Mutating a minibinder against a TfoX N-terminal domain-containing protein

The target is a TfoX N-terminal domain-containing protein from Hyphomicrobiales.

Target sequence: MMGPFDAKVLRGRIEAVLGPEAHALEIAFRPMFGGITGYAFGRNFVSLSDVGLALKLGADDRAALLALGGRPLQYDPGGPVSKSSVVVPDDVLGDDARLGEWLRRSIAFCRAAPATPRRPRARPAKQPPRREP

Starting binder: SEEEFWERLIRIAEERAREYEGYDEDILFMVLSQLYKVLKRLVKEGIIDEELFKKAEKKIDELYEEAKGGD

Co-folded model of the target and the binder:
Amino acid sequence: MMGPFDAKVLRGRIEAVLGPEAHALEIAFRPMFGGITGYAFGRNFVSLSDVGLALKLGADDRAALLALGGRPLQYDPGGPVSKSSVVVPDDVLGDDARLGEWLRRSIAFCRAAPATPRRPRARPAKQPPRREP
Amino acid sequence: SEEEFWERLIRIAEERAREYEGYDEDILFMVLSQLYKVLKRLVKEGIIDEELFKKAEKKIDELYEEAKGGD
């Protein structure tokens, strides 16, 4: 079933599929950018929005999920297309065991990736933007 | 110029995205996608023209490619 999806329903789906494991994986969610962003071990791995449940994946897993009918994450036709995140197809989304496996693949990939250094200032809204050449 | 204004706005969005907890290129992707959606609506409503939109769209793509290390 193609969208629109409900991010809160998708969050509940993840929580139900992971069950007690969610605590061990340090699963957390934050509202962001017209949806909900999910974290495991402090690392962003999933986005939930009206376009679906999208998982950040390594190259091999991304190719595999695309072959199963997944789609690169894209919020708007003609807009930016994610090079890493894939929207899970409906048959995976509706299958507890398959969704759980893909969630864990994404979490493992994101946990293993090098951490991106955090900038010193969390909210630079009061700083004037730097002038471009 | 209008082009310089939009380019600076997109750069500000990139800077804000980089300050989010757990930042990576996918956070930037989300921010740039929201900016794209706003620009698309503005052109549809006639507030900006398609030429300006196309230039802003190109800049968005360039910023995302830079963040991915896409060459």

Every structure and binding effect described here is predicted by computation, not measured.

1. What does K40F+Y64E do to the starting binder, the first baseline? Result: predicted binding is about the same. Binder K40, in helix 2, gives up its hydrogen bond to the backbone of target P77. In helix 3, the new glutamate touches target P80, whereas the tyrosine lay against S82 and bonded to the K83 backbone. The binder repositions, and its D26 trades a salt bridge to target K56 for hydrogen bonds to S82 and S85, which may compensate. The baseline stays.

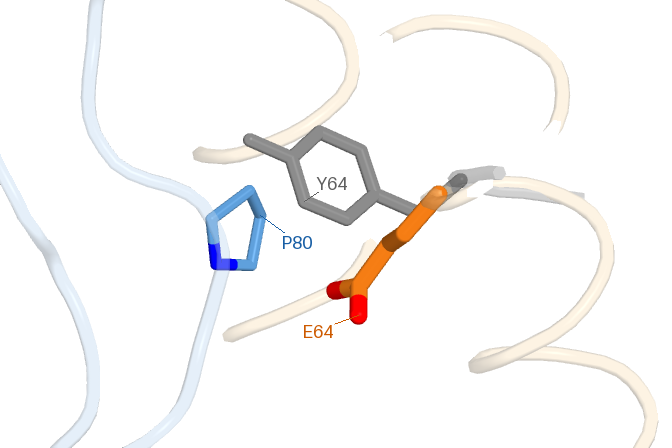
Y64E near target P80, with the old binder overlaid on the new pose, the old side chain gray, the new one orange and target residues blue. Throughout, dashed lines are the polar contacts of just the one model drawn; some don't hold up in repeat predictions, and the text doesn't count them.

2. How does the binder respond to E19I+K68E? Result: it is expected to bind much as before, so neither mutation is kept. Binder position 19, in helix 1, loses its backbone hydrogen bond to target R118. Position 68, in helix 3, still rests against target K83 despite the reversed charge, forming no salt bridge with it.

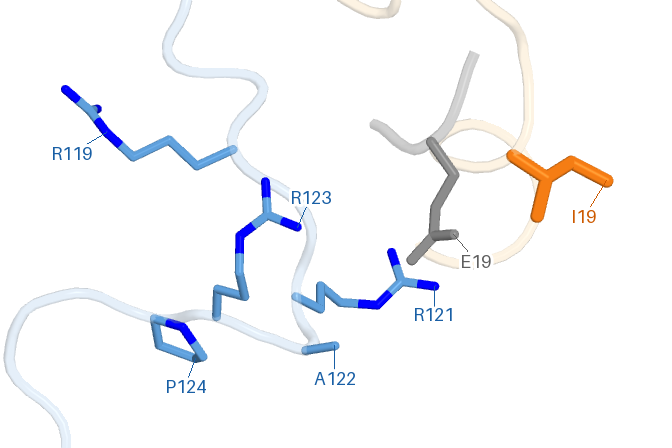
E19I with target R119, R121, A122, R123 and P124.

3. What happens when E21D shortens an acid in the binder's loop after helix 1? Result: predicted binding is essentially unchanged. Glutamate forms a salt bridge with target R30, while aspartate, one carbon shorter, makes no lasting contact. Binder Y20 also leaves target F33. The bridge seems dispensable here, and the baseline keeps E21.

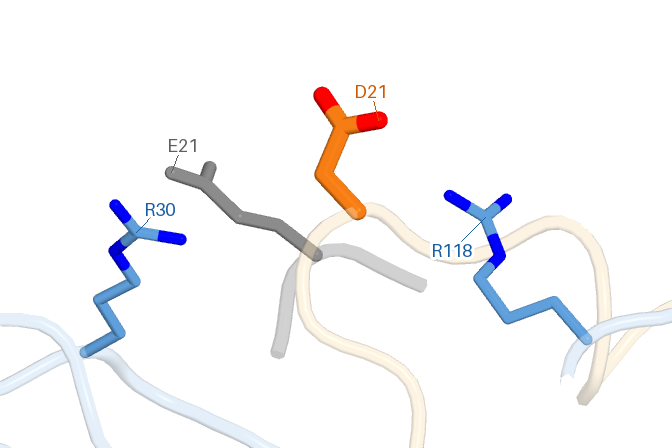
E21D with target R30 and R118.

4. What about the same shortening in helix 1, E19D? Result: there is no real change in predicted binding, and the mutation is set aside. The binder's backbone hydrogen bond to target R118 disappears, as it does with isoleucine in round 2, suggesting that it contributes little.

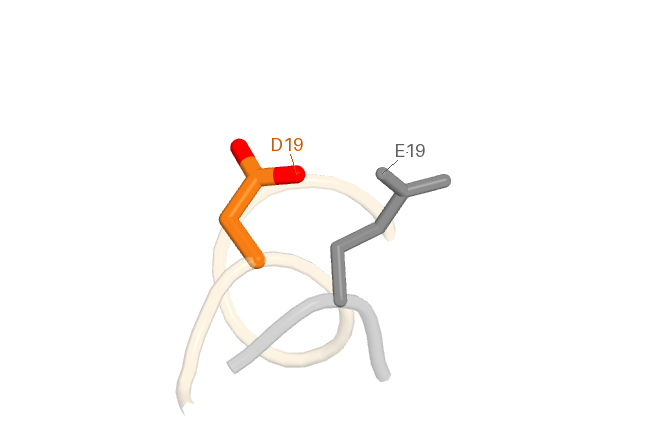
E19D, with the old binder overlaid on the new pose and no target residue near enough to draw.

5. How does Y64L fare in helix 3? Result: the variant is expected to be a comparable binder and is not adopted. Like glutamate in round 1, leucine meets target P80 instead of S82 and K83. The binder settles differently: its Y20 and M30 leave target F33, while its I27 reaches target N44 and its Q34 bonds to the target G34 backbone. The interface can apparently rearrange around the missing ring.

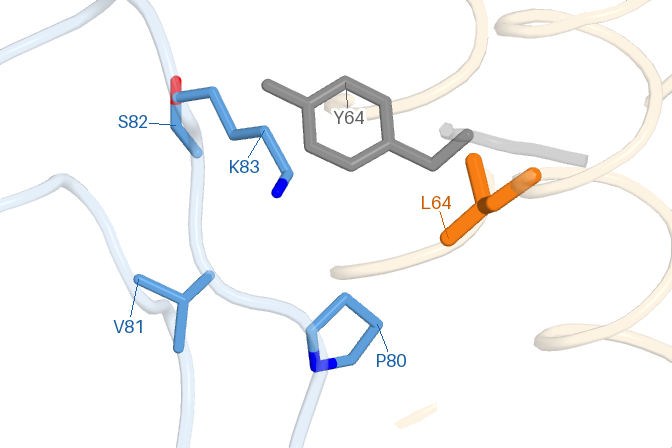
Y64L with target P80, V81, S82 and K83.

6. What comes of trimming another helix 3 residue with L63V? Result: predicted binding is stronger. Neither side chain holds a contact with the target, so the effect is presumably indirect, perhaps through the way the binder's helices fit together. Binder I27 gains contact with target M32, while binder Y20 and M30 lose target F33. These exchanges do not clearly explain the gain. L63V enters the baseline.

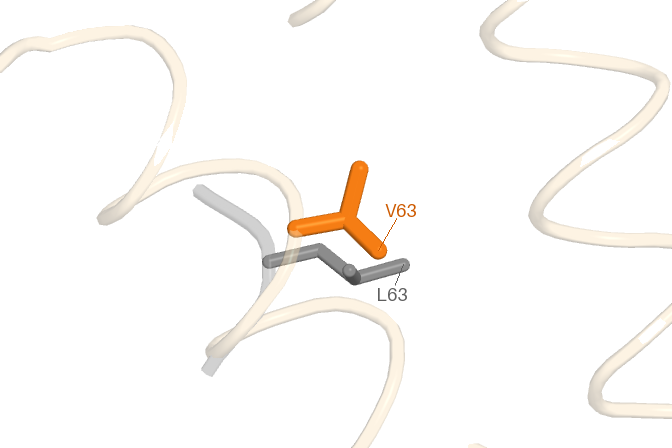
L63V, with no target residue near enough to draw.

7. Where does V31A+E65D take the design? Result: it is expected to be a stronger binder, and both mutations carry forward. In helix 2, alanine touches target F33 as valine did, and in helix 3, aspartate preserves the salt bridge to target K83. Binder Y20 and M30 return to F33, and binder D24 gains a hydrogen bond to target N44, though a bridge from binder K37 to target D76 goes. Alanine may leave more room for its neighbors around the F33 ring, but neither mutation is tested alone.

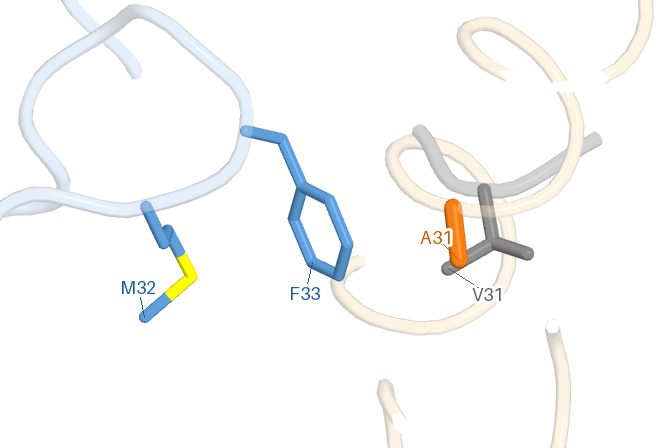
V31A with target M32 and F33.

8. What is the effect of E21V+F29Y? Result: predicted binding is much weaker, and the pair is discarded. Valine at binder position 21 touches target R30 but loses the salt bridge, along with the baseline's backbone hydrogen bond to target Y39. In helix 2, tyrosine keeps phenylalanine's contacts with target L73, Y75, P80, V81 and S82, adding hydrogen bonds to the backbones of L73, Y75 and P80. Elsewhere, binder Y20 loses target F33 and binder D24 loses target N44. Burying a hydroxyl in a largely nonpolar pocket can cost more than its bonds repay, although the loop mutation could equally be responsible.

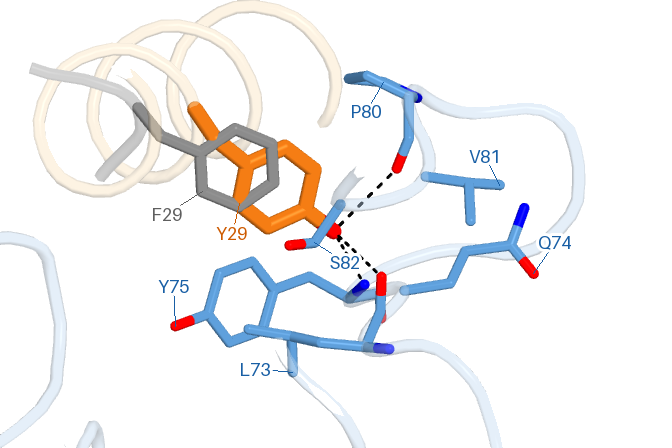
F29Y with target L73, Q74, Y75, P80, V81 and S82.

9. What does reversing the loop's charge with E21K do? Result: the design is expected to be a weaker binder, so the baseline stands. Lysine lies against target R30 and makes a backbone hydrogen bond to it, but the salt bridge and the bond to target Y39 are gone. Since round 3 loses the bridge harmlessly, repulsion between two positive side chains is a likely cause, possibly compounded by losing Y39.

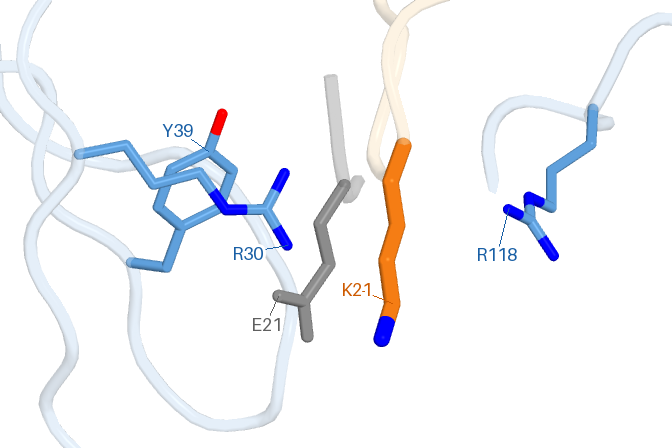
E21K with target R30, Y39 and R118.

10. How does E21P+E25A play out? Result: predicted binding is stronger, and this becomes the baseline. Binder P21 rests against target R30 without a salt bridge and retains the backbone hydrogen bond to target Y39. At binder position 25, early in helix 2, alanine gives up only a glancing contact with target T116. Proline may stiffen the loop in a useful shape and alanine may stabilize the helix, but their contributions cannot be separated.

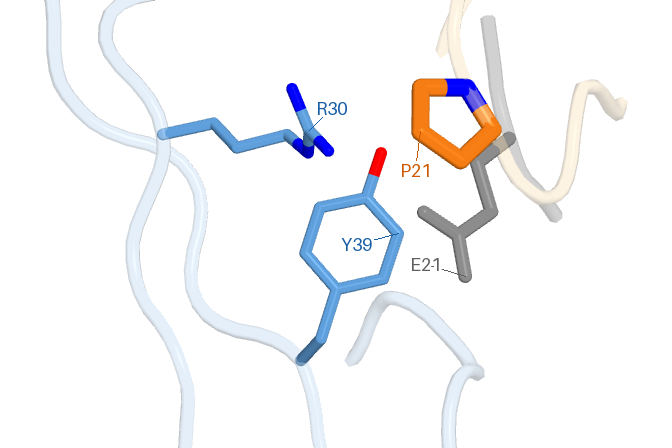
E21P with target R30 and Y39.

11. What follows from R16V+P21S? Result: a far weaker binder is expected, and both mutations are dropped. Binder R16, in helix 1, lies against target F33, a contact valine fails to keep. Serine at 21 holds neither target R30 nor Y39. The binder moves, its Y20 leaving target M32 and F33 and its D24 losing target N44. A more flexible loop, less cover for F33, or both could account for this broad loss.

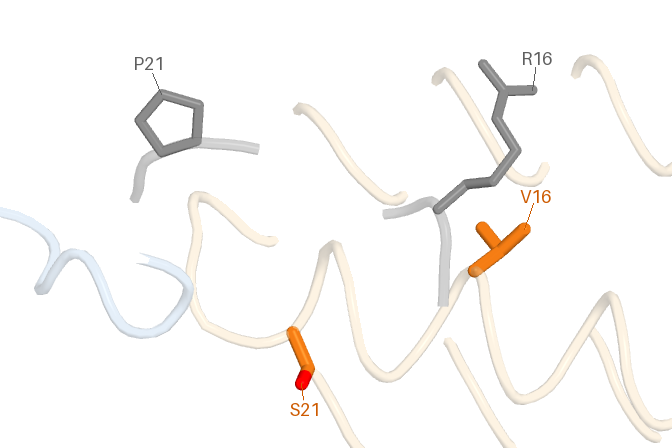
R16V+P21S, with the old binder overlaid on the new pose and no target residue near enough to draw.

12. What happens when K68A cuts back a helix 3 side chain? Result: predicted binding stays level. The binder's lysine touches target K83 and hydrogen bonds to S84, while alanine keeps only the K83 contact, in a shifted pose. The bond appears to add little, and the baseline is unchanged.

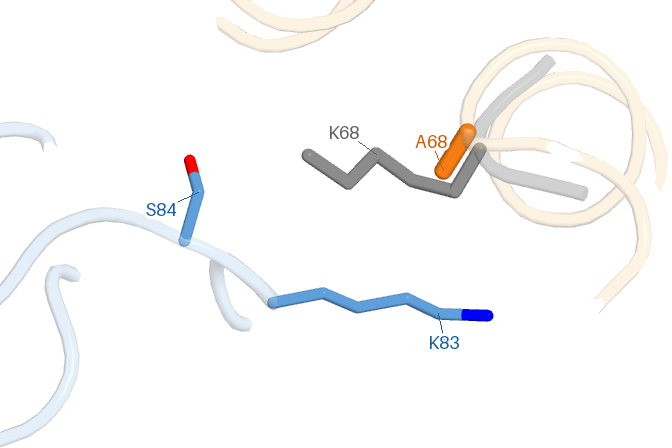
K68A with target K83 and S84.

13. And the combination E2D+K68A? Result: the variant is expected to bind about as well as the baseline, which remains in place. Binder position 2, at the N terminus, makes no persistent target contact with either acid. A68 again keeps target K83 and loses S84 as the binder repositions, so E2D seems to add nothing.

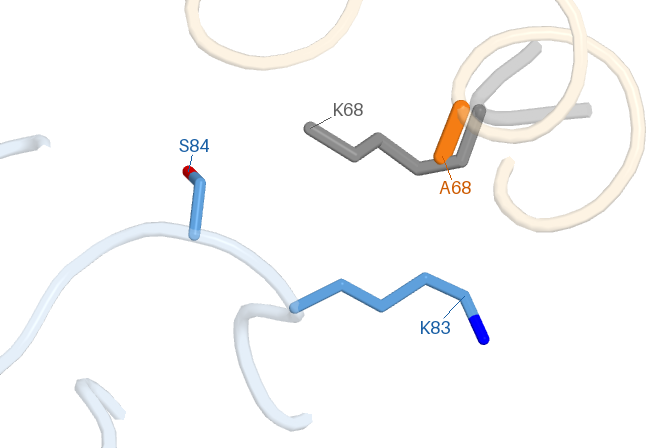
K68A, from E2D+K68A, with target K83 and S84.

14. How does L52V in helix 3 compare with the baseline? Result: predicted binding is similar, and the mutation is not kept. The binder sits differently, but neither residue engages the target. This is the same substitution as in round 6, so the benefit of trimming a leucine evidently depends on its location.

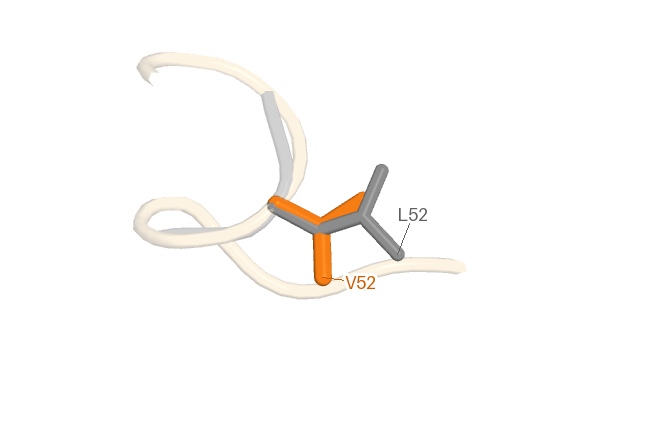
L52V, with the old binder overlaid on the new pose and no target residue near enough to draw.

15. What does S33F+K37L do in helix 2? Result: predicted binding is far weaker, and the baseline holds. Binder S33 touches target Y75, and phenylalanine extends that contact to D76. Leucine at 37 meets D76 as lysine did, but without a complementary charge. Binder K40 gains a salt bridge to D76, yet binder D24, M30 and Y36 lose their links to target N44, F33 and the G78 backbone, respectively. The bulky ring may crowd the interface, or two hydrophobic groups may suit the acidic D76 poorly; either mutation could be at fault.

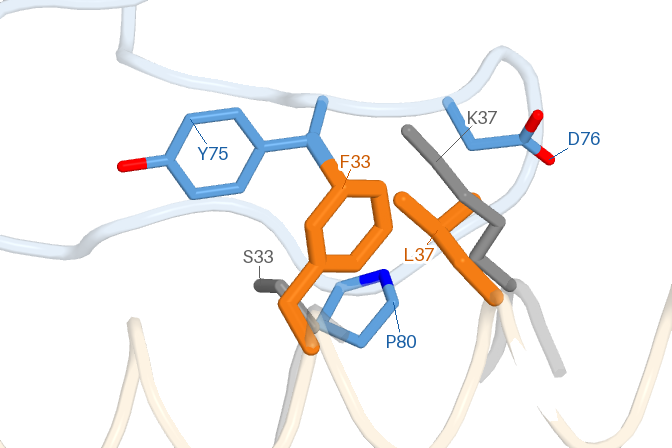
S33F+K37L with target Y75, D76 and P80.

16. What about reversing a charge farther along helix 2, with K44E? Result: the expected binding strength hardly moves. Binder position 44 stays clear of the target with either charge. Binder K37 gains a salt bridge to target D76, but with no evident benefit, and the mutation is left behind.

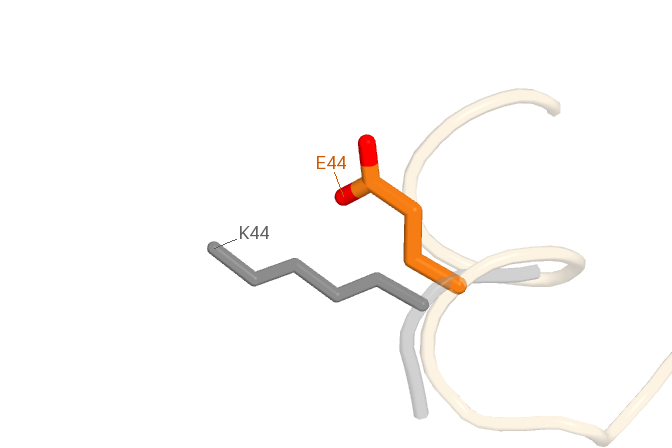
K44E, with no target residue near enough to draw.

17. How does the binder take K68A+D71Q? Result: it is expected to be neither a stronger nor a weaker binder, so the baseline stays. Binder A68 once more touches target K83 without bonding to S84. At the binder's C terminus, glutamine loses the aspartate's faint contact with target R119, which apparently matters little.

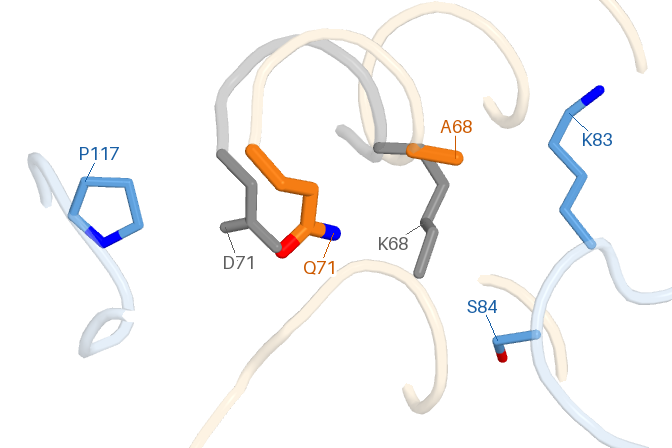
K68A+D71Q with target K83, S84 and P117.

18. What changes when G70E adds an acid at the end of helix 3? Result: predicted binding is much the same, and the glycine is retained. Binder G70 only grazes target R119, whereas glutamate lies against R118 in an altered pose. Although this stretch of the target is rich in arginine, no salt bridge forms, perhaps because the segment is mobile.

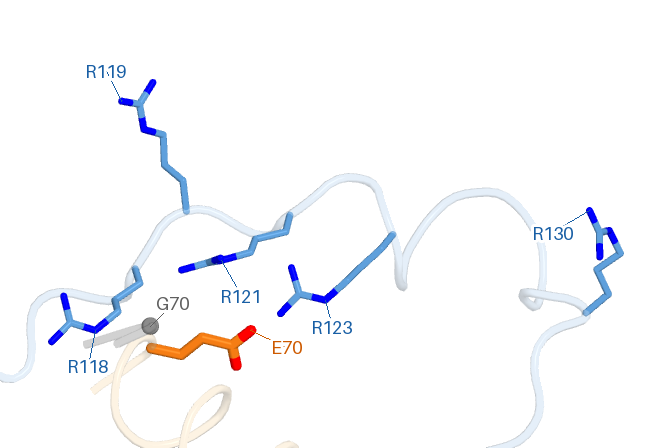
G70E with target R118, R119, R121, R123 and R130.

19. What is the outcome of V43A+K68A? Result: predicted binding is on a par with the baseline, and neither mutation is adopted. Binder position 43, in helix 2, has no regular target partner before or after. Binder A68 keeps target K83 and drops the S84 bond, as it does alone.

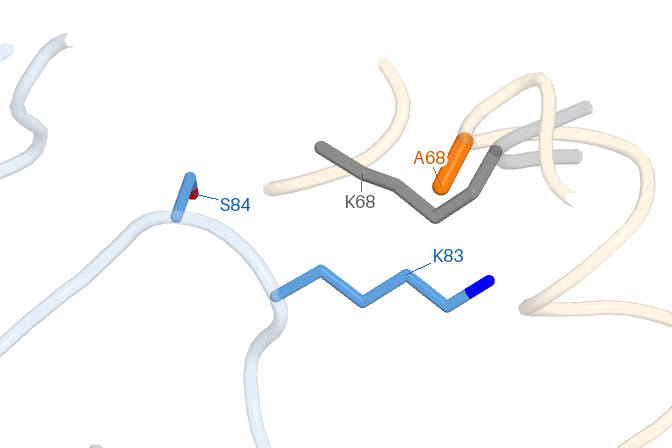
K68A, from V43A+K68A, with target K83 and S84.

The best design overall comes from round 10 and carries E21P+E25A+V31A+L63V+E65D. It is expected to be a much stronger binder than the starting design, and its interface is predicted with confidence.

Final binder: SEEEFWERLIRIAEERAREYPGYDADILFMALSQLYKVLKRLVKEGIIDEELFKKAEKKIDEVYDEAKGGD

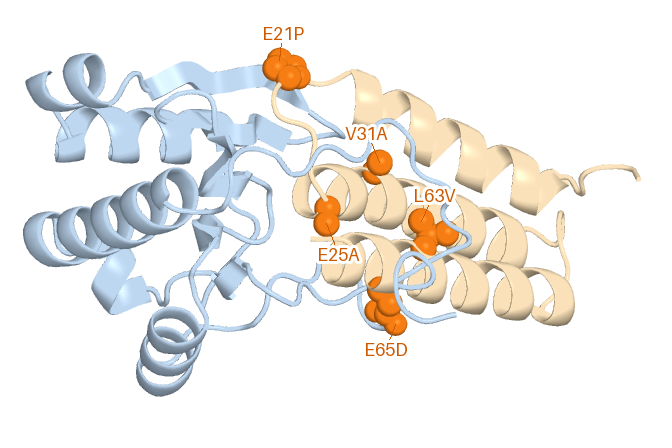
The final complex, with the target pale blue, the binder pale orange and side chains that differ from the start shown as orange spheres.

The predictions favor a binder that covers two hydrophobic patches. Target M32 and F33 are surrounded by binder R16, Y20, I27, M30 and A31, a mix of long or aromatic side chains with a small one at 31. The pocket formed by target L73, Y75, P80, V81 and S82 holds the nonpolar ring of binder F29. Beside it, binder S33 fits against target Y75 and binder Y36 lies along the target loop from D76 to P80.

Around these patches, the favored design places proline at binder position 21, against target R30 and with a backbone bond to Y39. Its acids face target lysines: D24 and D26 pair with K56, and D65 with K83. Binder D24 also bonds to target N44, a link missing from all three designs with much weaker predicted binding. Valine is preferred to leucine at binder position 63, away from the target, while positions 19, 64, 68, 70 and 71 tolerate the substitutions tried.

The predictions argue against a positive charge at binder position 21, and against E21V+F29Y, R16V+P21S and S33F+K37L, each judged only as a pair. They favor preserving the fit around target F33, N44 and Y75 over adding hydrogen bonds, salt bridges or bulk at its expense.